The target is acylphosphatase from Ditrysia.

Target sequence: MNSLLIITTVTSCLRLSSFSAATTVPMALRSVDFEVFGRVQGVFFRKYTKDQAEKLALKGWCRNTSKGTVEGQMQGPSDKVETMMNWLKTTGSPSSQIDKANFKNDKEISEYTFSNFDIRRDN

Starting antibody Fv, with heavy (H:) and light (L:) chains each numbered sequentially: VH: EVQLVESGGGLVQPGGSLRLSCAASGFTFSSYHMSWVRQAPGKGLEWVSVILVDGSTYYADSVKGRFTISRHNSKNTLYLQMNSLRAEDTAVYYCARLDVGLDVWGQGTTVTVSS VL: DIVMTQSPSFLSASVGDRVTITCRASQGILKNLAWYQQKPGKAPKLLIYAASTLQSGVPSRFSGSGSGTEFTLTISSLQPEDFATYYCQQSWDEENLTFGQGTKLEIK

Modelled complex:
């Protein structure tokens, strides 16, 4: 039956590609700075940001700014950083209203420079 | 139509325990942070505790370790378990909804701690 | 703890007066401040949040201003129903939502 030969070839290709690529390539780490605008202070935004970052195993920090924004830095695998960026743009804490989120210094890094994700207080 | 109704206040001796309840109606209870605020006779407002939508809790230093805030979302009910009560805990206890501020309040329930 | 200090503690005024109540924070809180009104025997009512945003249903004679450590609540033309005690509350430290001690406003 001609169908079996085609299926076997595709299956072998996918197995080799999946196995070799996934297990031997070190995960690149990504660092992104962020600033979130809107009703984001006094609504537990920093607490929920920390919790979401920990859920995604991201390292970094966030704090309230004198401008009325929440700023910070996050580090981790690119797919987890992307998930966090979308959360910062669209979700936030239950009582927040996000006007926009700005991202800068988006770069690949070779190692973490933070050990956890912390809330920083203003001096 | 949004309402908060406290109950469970009363007279209790120092060192005793009391559980306050707050019945919520007219809004989606599980979507809001909830708080307790108290007011001693002739005194100002004192924030006591908050429980967040995710179940996280925070307490004023004056009650930390003695009071426990909790919620039962399917019953639309907020609770305050008060242990090791002291005379200075004598107050009207208000249940309040926390959004941009404490935007909905109950009528309060009175706790008197006296020998 | 962020200590909130109101001034004056007590104020006597006449209907029609412009009234200003102040609130000072022991550290910078930006605009993370709310104002509440409480009439005798009643629960408090939210008037203003985010230092200057009027809560729905609050008359436009009420206004709030300030940022950092200094805040004011202003009633532009005092009405009989405005005689109450007023409280500020900070929300910069969301884990400890401290109130000011209150300002009692009475009829002269």

Every structure and binding outcome here is a prediction from modeled complexes, not a measurement.

The first design, L:E94D, shows a large loss in predicted affinity. In the starting baseline, L:Glu94 of CDR-L3 hydrogen-bonds to the backbone of the target's Gly42, Val43 and Phe44 and forms a salt bridge with Arg46 (target residues carry no prefix). Aspartate keeps the salt bridge and the Phe44 contacts but lets go of Gly42 and Val43. One carbon shorter, it probably cannot reach far enough into this loop.

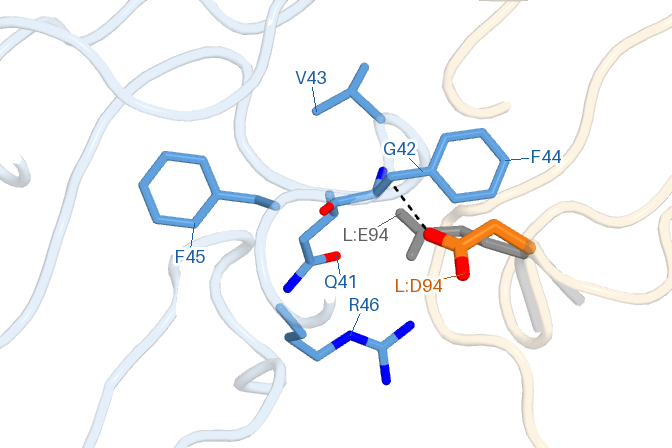
L:E94D beside target residues Gly42 to Arg46, with the old side chain gray, the new one orange and the target blue. The close-ups each come from a single predicted structure, whose polar contacts are dashed; the discussion ignores those that don't recur across predictions.

Should the binder carry L:W92Y, its affinity is expected to rise. This CDR-L3 position keeps its backbone hydrogen bond to Arg46, but tyrosine rests against Arg121 where tryptophan lay against Asn64. Elsewhere, H:Asp99 gains a salt bridge with Arg39. A slimmer side chain with a polar tip may suit these polar surroundings, and L:Tyr92 joins the baseline.

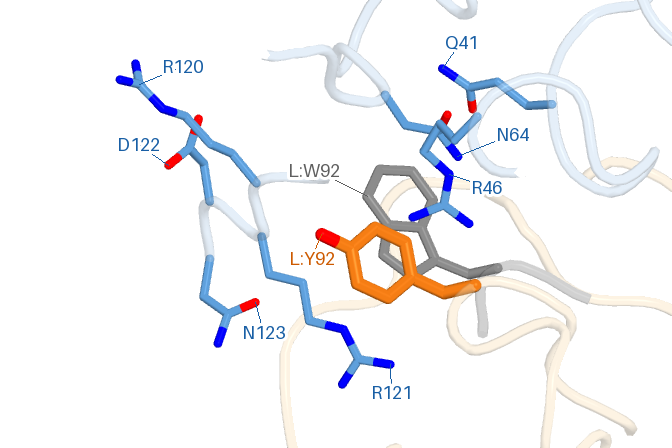
L:W92Y with the target's Arg46, Asn64 and Arg121.

The H:D54L replacement compromises predicted affinity. H:Asp54, in CDR-H2, pairs with Lys47 on a target helix, though it also sits near the like-charged Asp51. Leucine keeps the contacts with Tyr48 but gives up the salt bridge, while H:Leu52 and H:Ser56 lose Lys47 and H:Tyr58 loses Phe44. Holding the lysine seems to be worth more than relieving the repulsion.

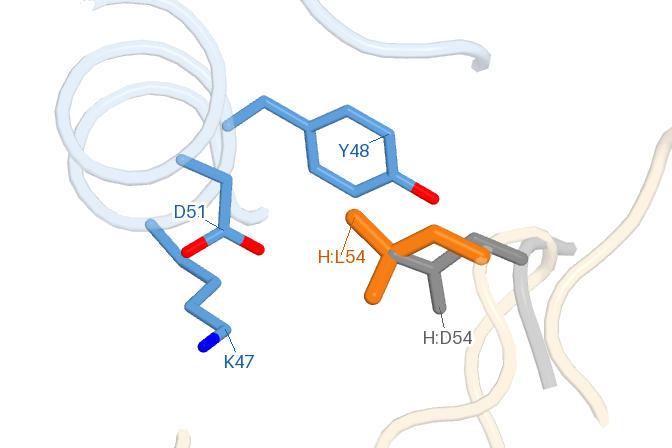
H:D54L with the target's Lys47, Tyr48 and Asp51.

Modeled against the target, L:Y92L loses affinity. The backbone bond to Arg46 survives, but leucine sits against Asp122 instead of Arg121, and L:Leu30 also meets Asp122. A purely nonpolar side chain may be a poor neighbor for these charged residues.

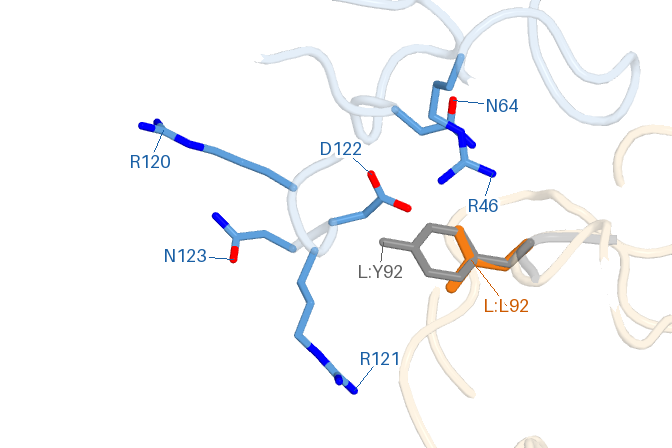
L:Y92L with the target's Arg46, Arg121 and Asp122.

With H:V100I, affinity is predicted to rise. Valine at this CDR-H3 position leans on Arg39, in a target strand. Isoleucine keeps that contact and also reaches Val43, so its extra carbon plausibly buries more hydrophobic surface. H:Ile100 is carried forward alongside L:Tyr92.

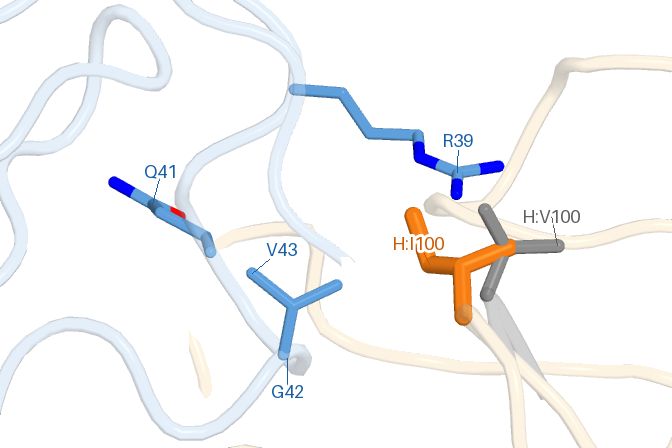
H:V100I with the target's Arg39 and Val43.

The L:E94L replacement weakens computed binding. Leucine lies along Gly42, Val43 and Phe44 but can form neither glutamate's hydrogen bonds nor its salt bridge. New hydrogen bonds from L:Gln27 and L:Gly28 to Arg121, and from L:Tyr92 to Asp122, come with the loss of the L:Asp93–Arg121 salt bridge and the H:Tyr58–Phe44 contact. The drop is smaller than aspartate's was against the earlier baseline, hinting that filling this site matters as well as charge.

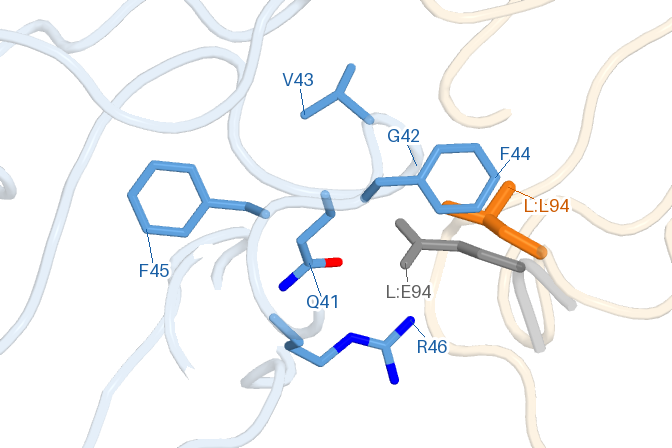
L:E94L with target residues Gly42 to Arg46.

For L:Q27T, the prediction is essentially no change in affinity. Neither glutamine nor threonine makes a lasting target contact from this spot in CDR-L1. The L:Asp93–Arg121 salt bridge disappears at no evident cost, suggesting that it is dispensable.

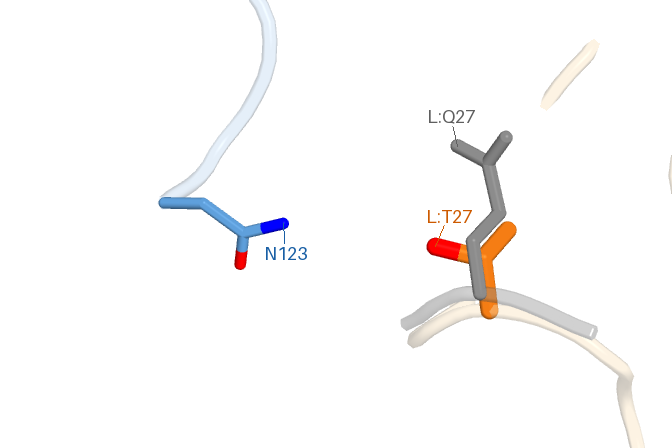
L:Q27T near the target's Asn123.

Should the binder carry H:L52W, its predicted affinity falls sharply. H:Leu52, in CDR-H2, nestles against Phe44 and the side chain of Lys47. The tryptophan design yields no reliable bound structure, so its contacts are unknown. The bulky ring may simply not fit.

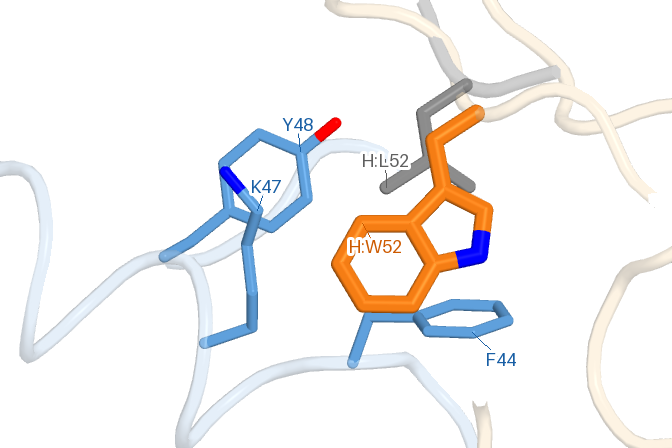
H:L52W with the target's Phe44, Lys47 and Tyr48.

The H:S31H replacement leaves predicted affinity about where it was. Serine and histidine both only graze Pro94 from CDR-H1, so the position is probably too peripheral for the added ring to matter.

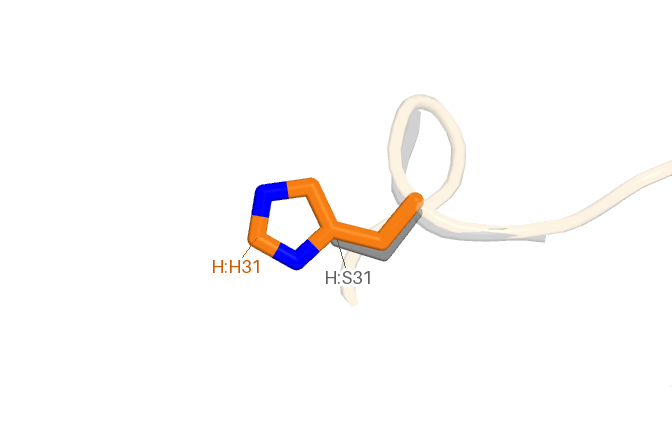
H:S31H, with no target residue close enough to be drawn.

L:G28P brings no real change in modeled affinity. The CDR-L1 glycine just brushes Asn123, and proline has no consistent partner on the target. Proline restricts the backbone, but the loop appears to tolerate that.

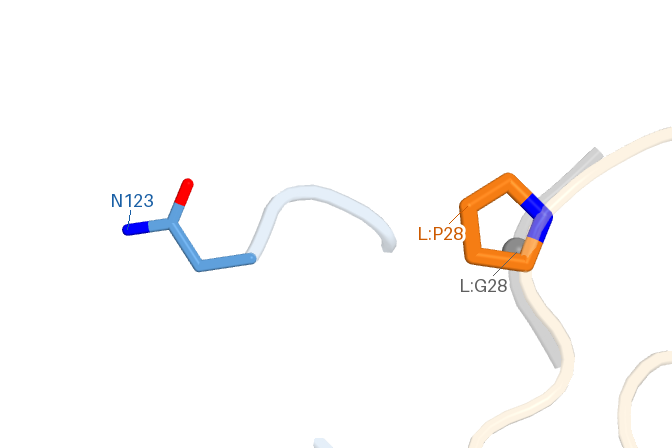
L:G28P near the target's Asn123.

If the binder carries H:L98Y, its affinity is expected to hold steady. Tyrosine preserves this CDR-H3 residue's contact with Phe44 and adds a hydrogen bond to the backbone of Gly42, while H:Asp99 gains a backbone hydrogen bond to Ser95. The new bonds may only repay the cost of taking polar groups out of water, and leucine stays.

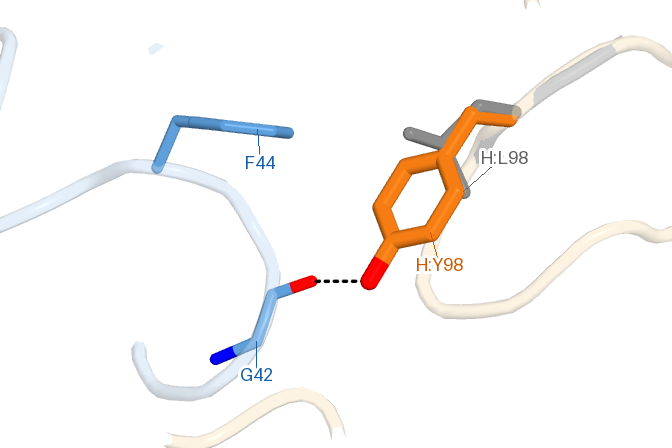
H:L98Y with the target's Gly42 and Phe44.

The H:L98Q replacement spares predicted affinity. Glutamine makes only glancing contact with Phe44 and Ser95, but H:Val50 now meets Phe44, perhaps making up the difference. With three quite different side chains faring alike, this position looks permissive.

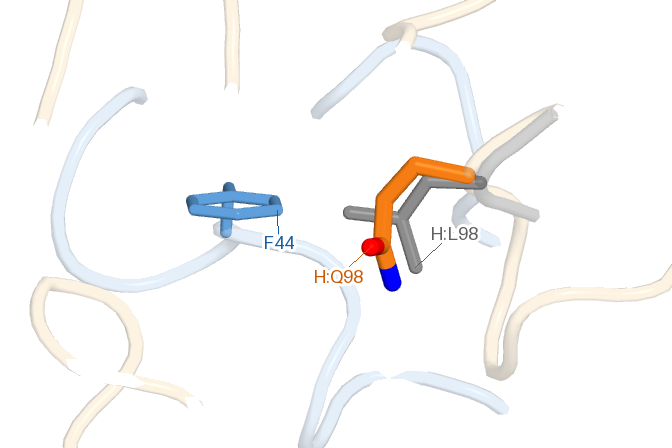
H:L98Q with the target's Phe44.

Computed affinity for L:L30M is about the same as the baseline's. Methionine lies against Asn64, Thr65 and Ser66 just as the CDR-L1 leucine does, one hydrophobic side chain apparently standing in for another.

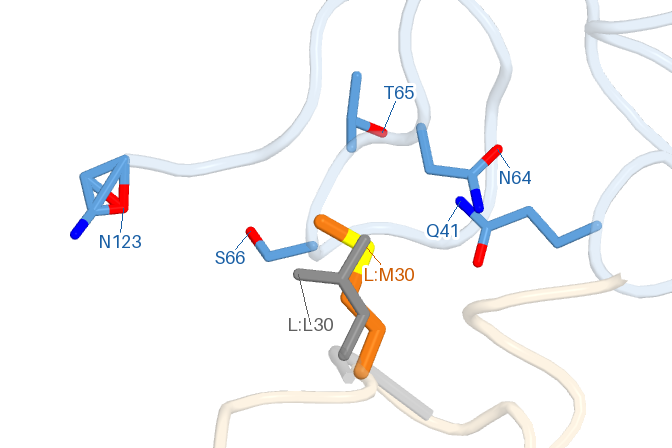
L:L30M with the target's Asn64, Thr65 and Ser66.

With H:I100Q, affinity is predicted to fall steeply. Glutamine still rests on Arg39 and even hydrogen-bonds to it, but it loses Val43. Valine also lacked that contact, so the size of the drop may additionally reflect a polar amide occupying a site that prefers a branched hydrocarbon.

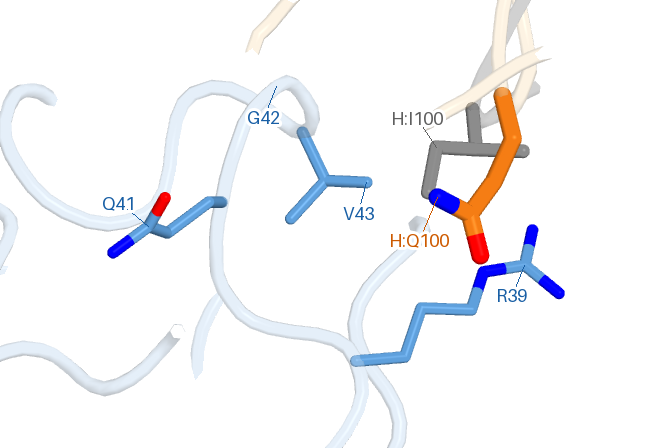
H:I100Q with the target's Arg39 and Val43.

The H:D99R replacement lowers predicted affinity. H:Asp99, in CDR-H3, forms a salt bridge with Arg39 and a hydrogen bond with Ser95. Arginine loses both and only skims Gly42, Val43 and Ser95, and the L:Asp93–Arg121 pair goes too. Swapping an attracting charge for a like one near Arg39 is the likely cost.

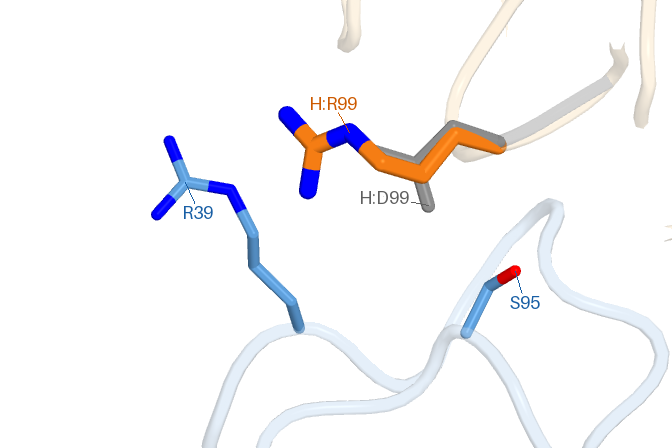
H:D99R with the target's Arg39 and Ser95.

Modeled against the target, L:Y92K shows little change in affinity. Lysine keeps the backbone bond to Arg46 but leaves Arg121, as does L:Asp93, while L:Leu30 trades Thr65 for Asp122. Neither a ring nor the Arg121 contact therefore seems essential. Tyrosine and lysine share a polar tip that leucine and tryptophan lack, though the contacts do not confirm this explanation.

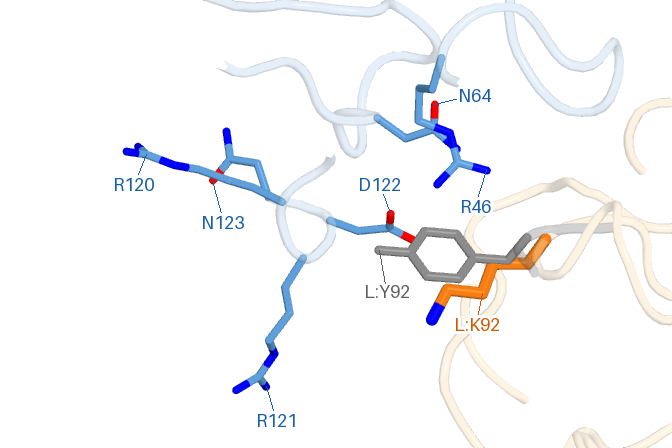
L:Y92K with the target's Arg46, Arg121 and Asp122.

The best design overall combines L:W92Y/H:V100I. It has a confidently modeled interface and is predicted to bind far better than the starting antibody.

Final sequence: VH: EVQLVESGGGLVQPGGSLRLSCAASGFTFSSYHMSWVRQAPGKGLEWVSVILVDGSTYYADSVKGRFTISRHNSKNTLYLQMNSLRAEDTAVYYCARLDIGLDVWGQGTTVTVSS VL: DIVMTQSPSFLSASVGDRVTITCRASQGILKNLAWYQQKPGKAPKLLIYAASTLQSGVPSRFSGSGSGTEFTLTISSLQPEDFATYYCQQSYDEENLTFGQGTKLEIK

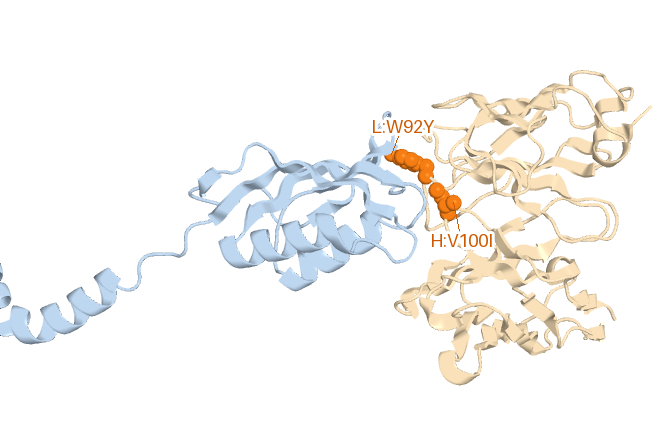
The whole final complex, with the target pale blue, the binder pale orange and the L:W92Y/H:V100I side chains as orange spheres.

The predictions favor a binder that grips the target's Gly42–Phe44 loop and meets the nearby basic residues with acids. L:Glu94 does both, with the length to bond along the loop's backbone and the charge to pair with Arg46. H:Asp54 serves Lys47, and H:Asp99 serves Arg39. Hydrophobic contacts work best at the right size: isoleucine at H:100 against Arg39 and Val43, and leucine at H:52 against Phe44, which H:His33, H:Tyr58 and H:Leu98 also surround. At L:92, tyrosine or lysine is preferred to leucine or tryptophan.

The models argue against shortening L:Glu94, removing or reversing those three acidic charges, crowding H:52 with a large ring, or putting a polar side chain at H:100. Positions L:27, L:28, L:30, H:31 and H:98 accept the replacements tried but gain nothing from them, even where a new hydrogen bond appears.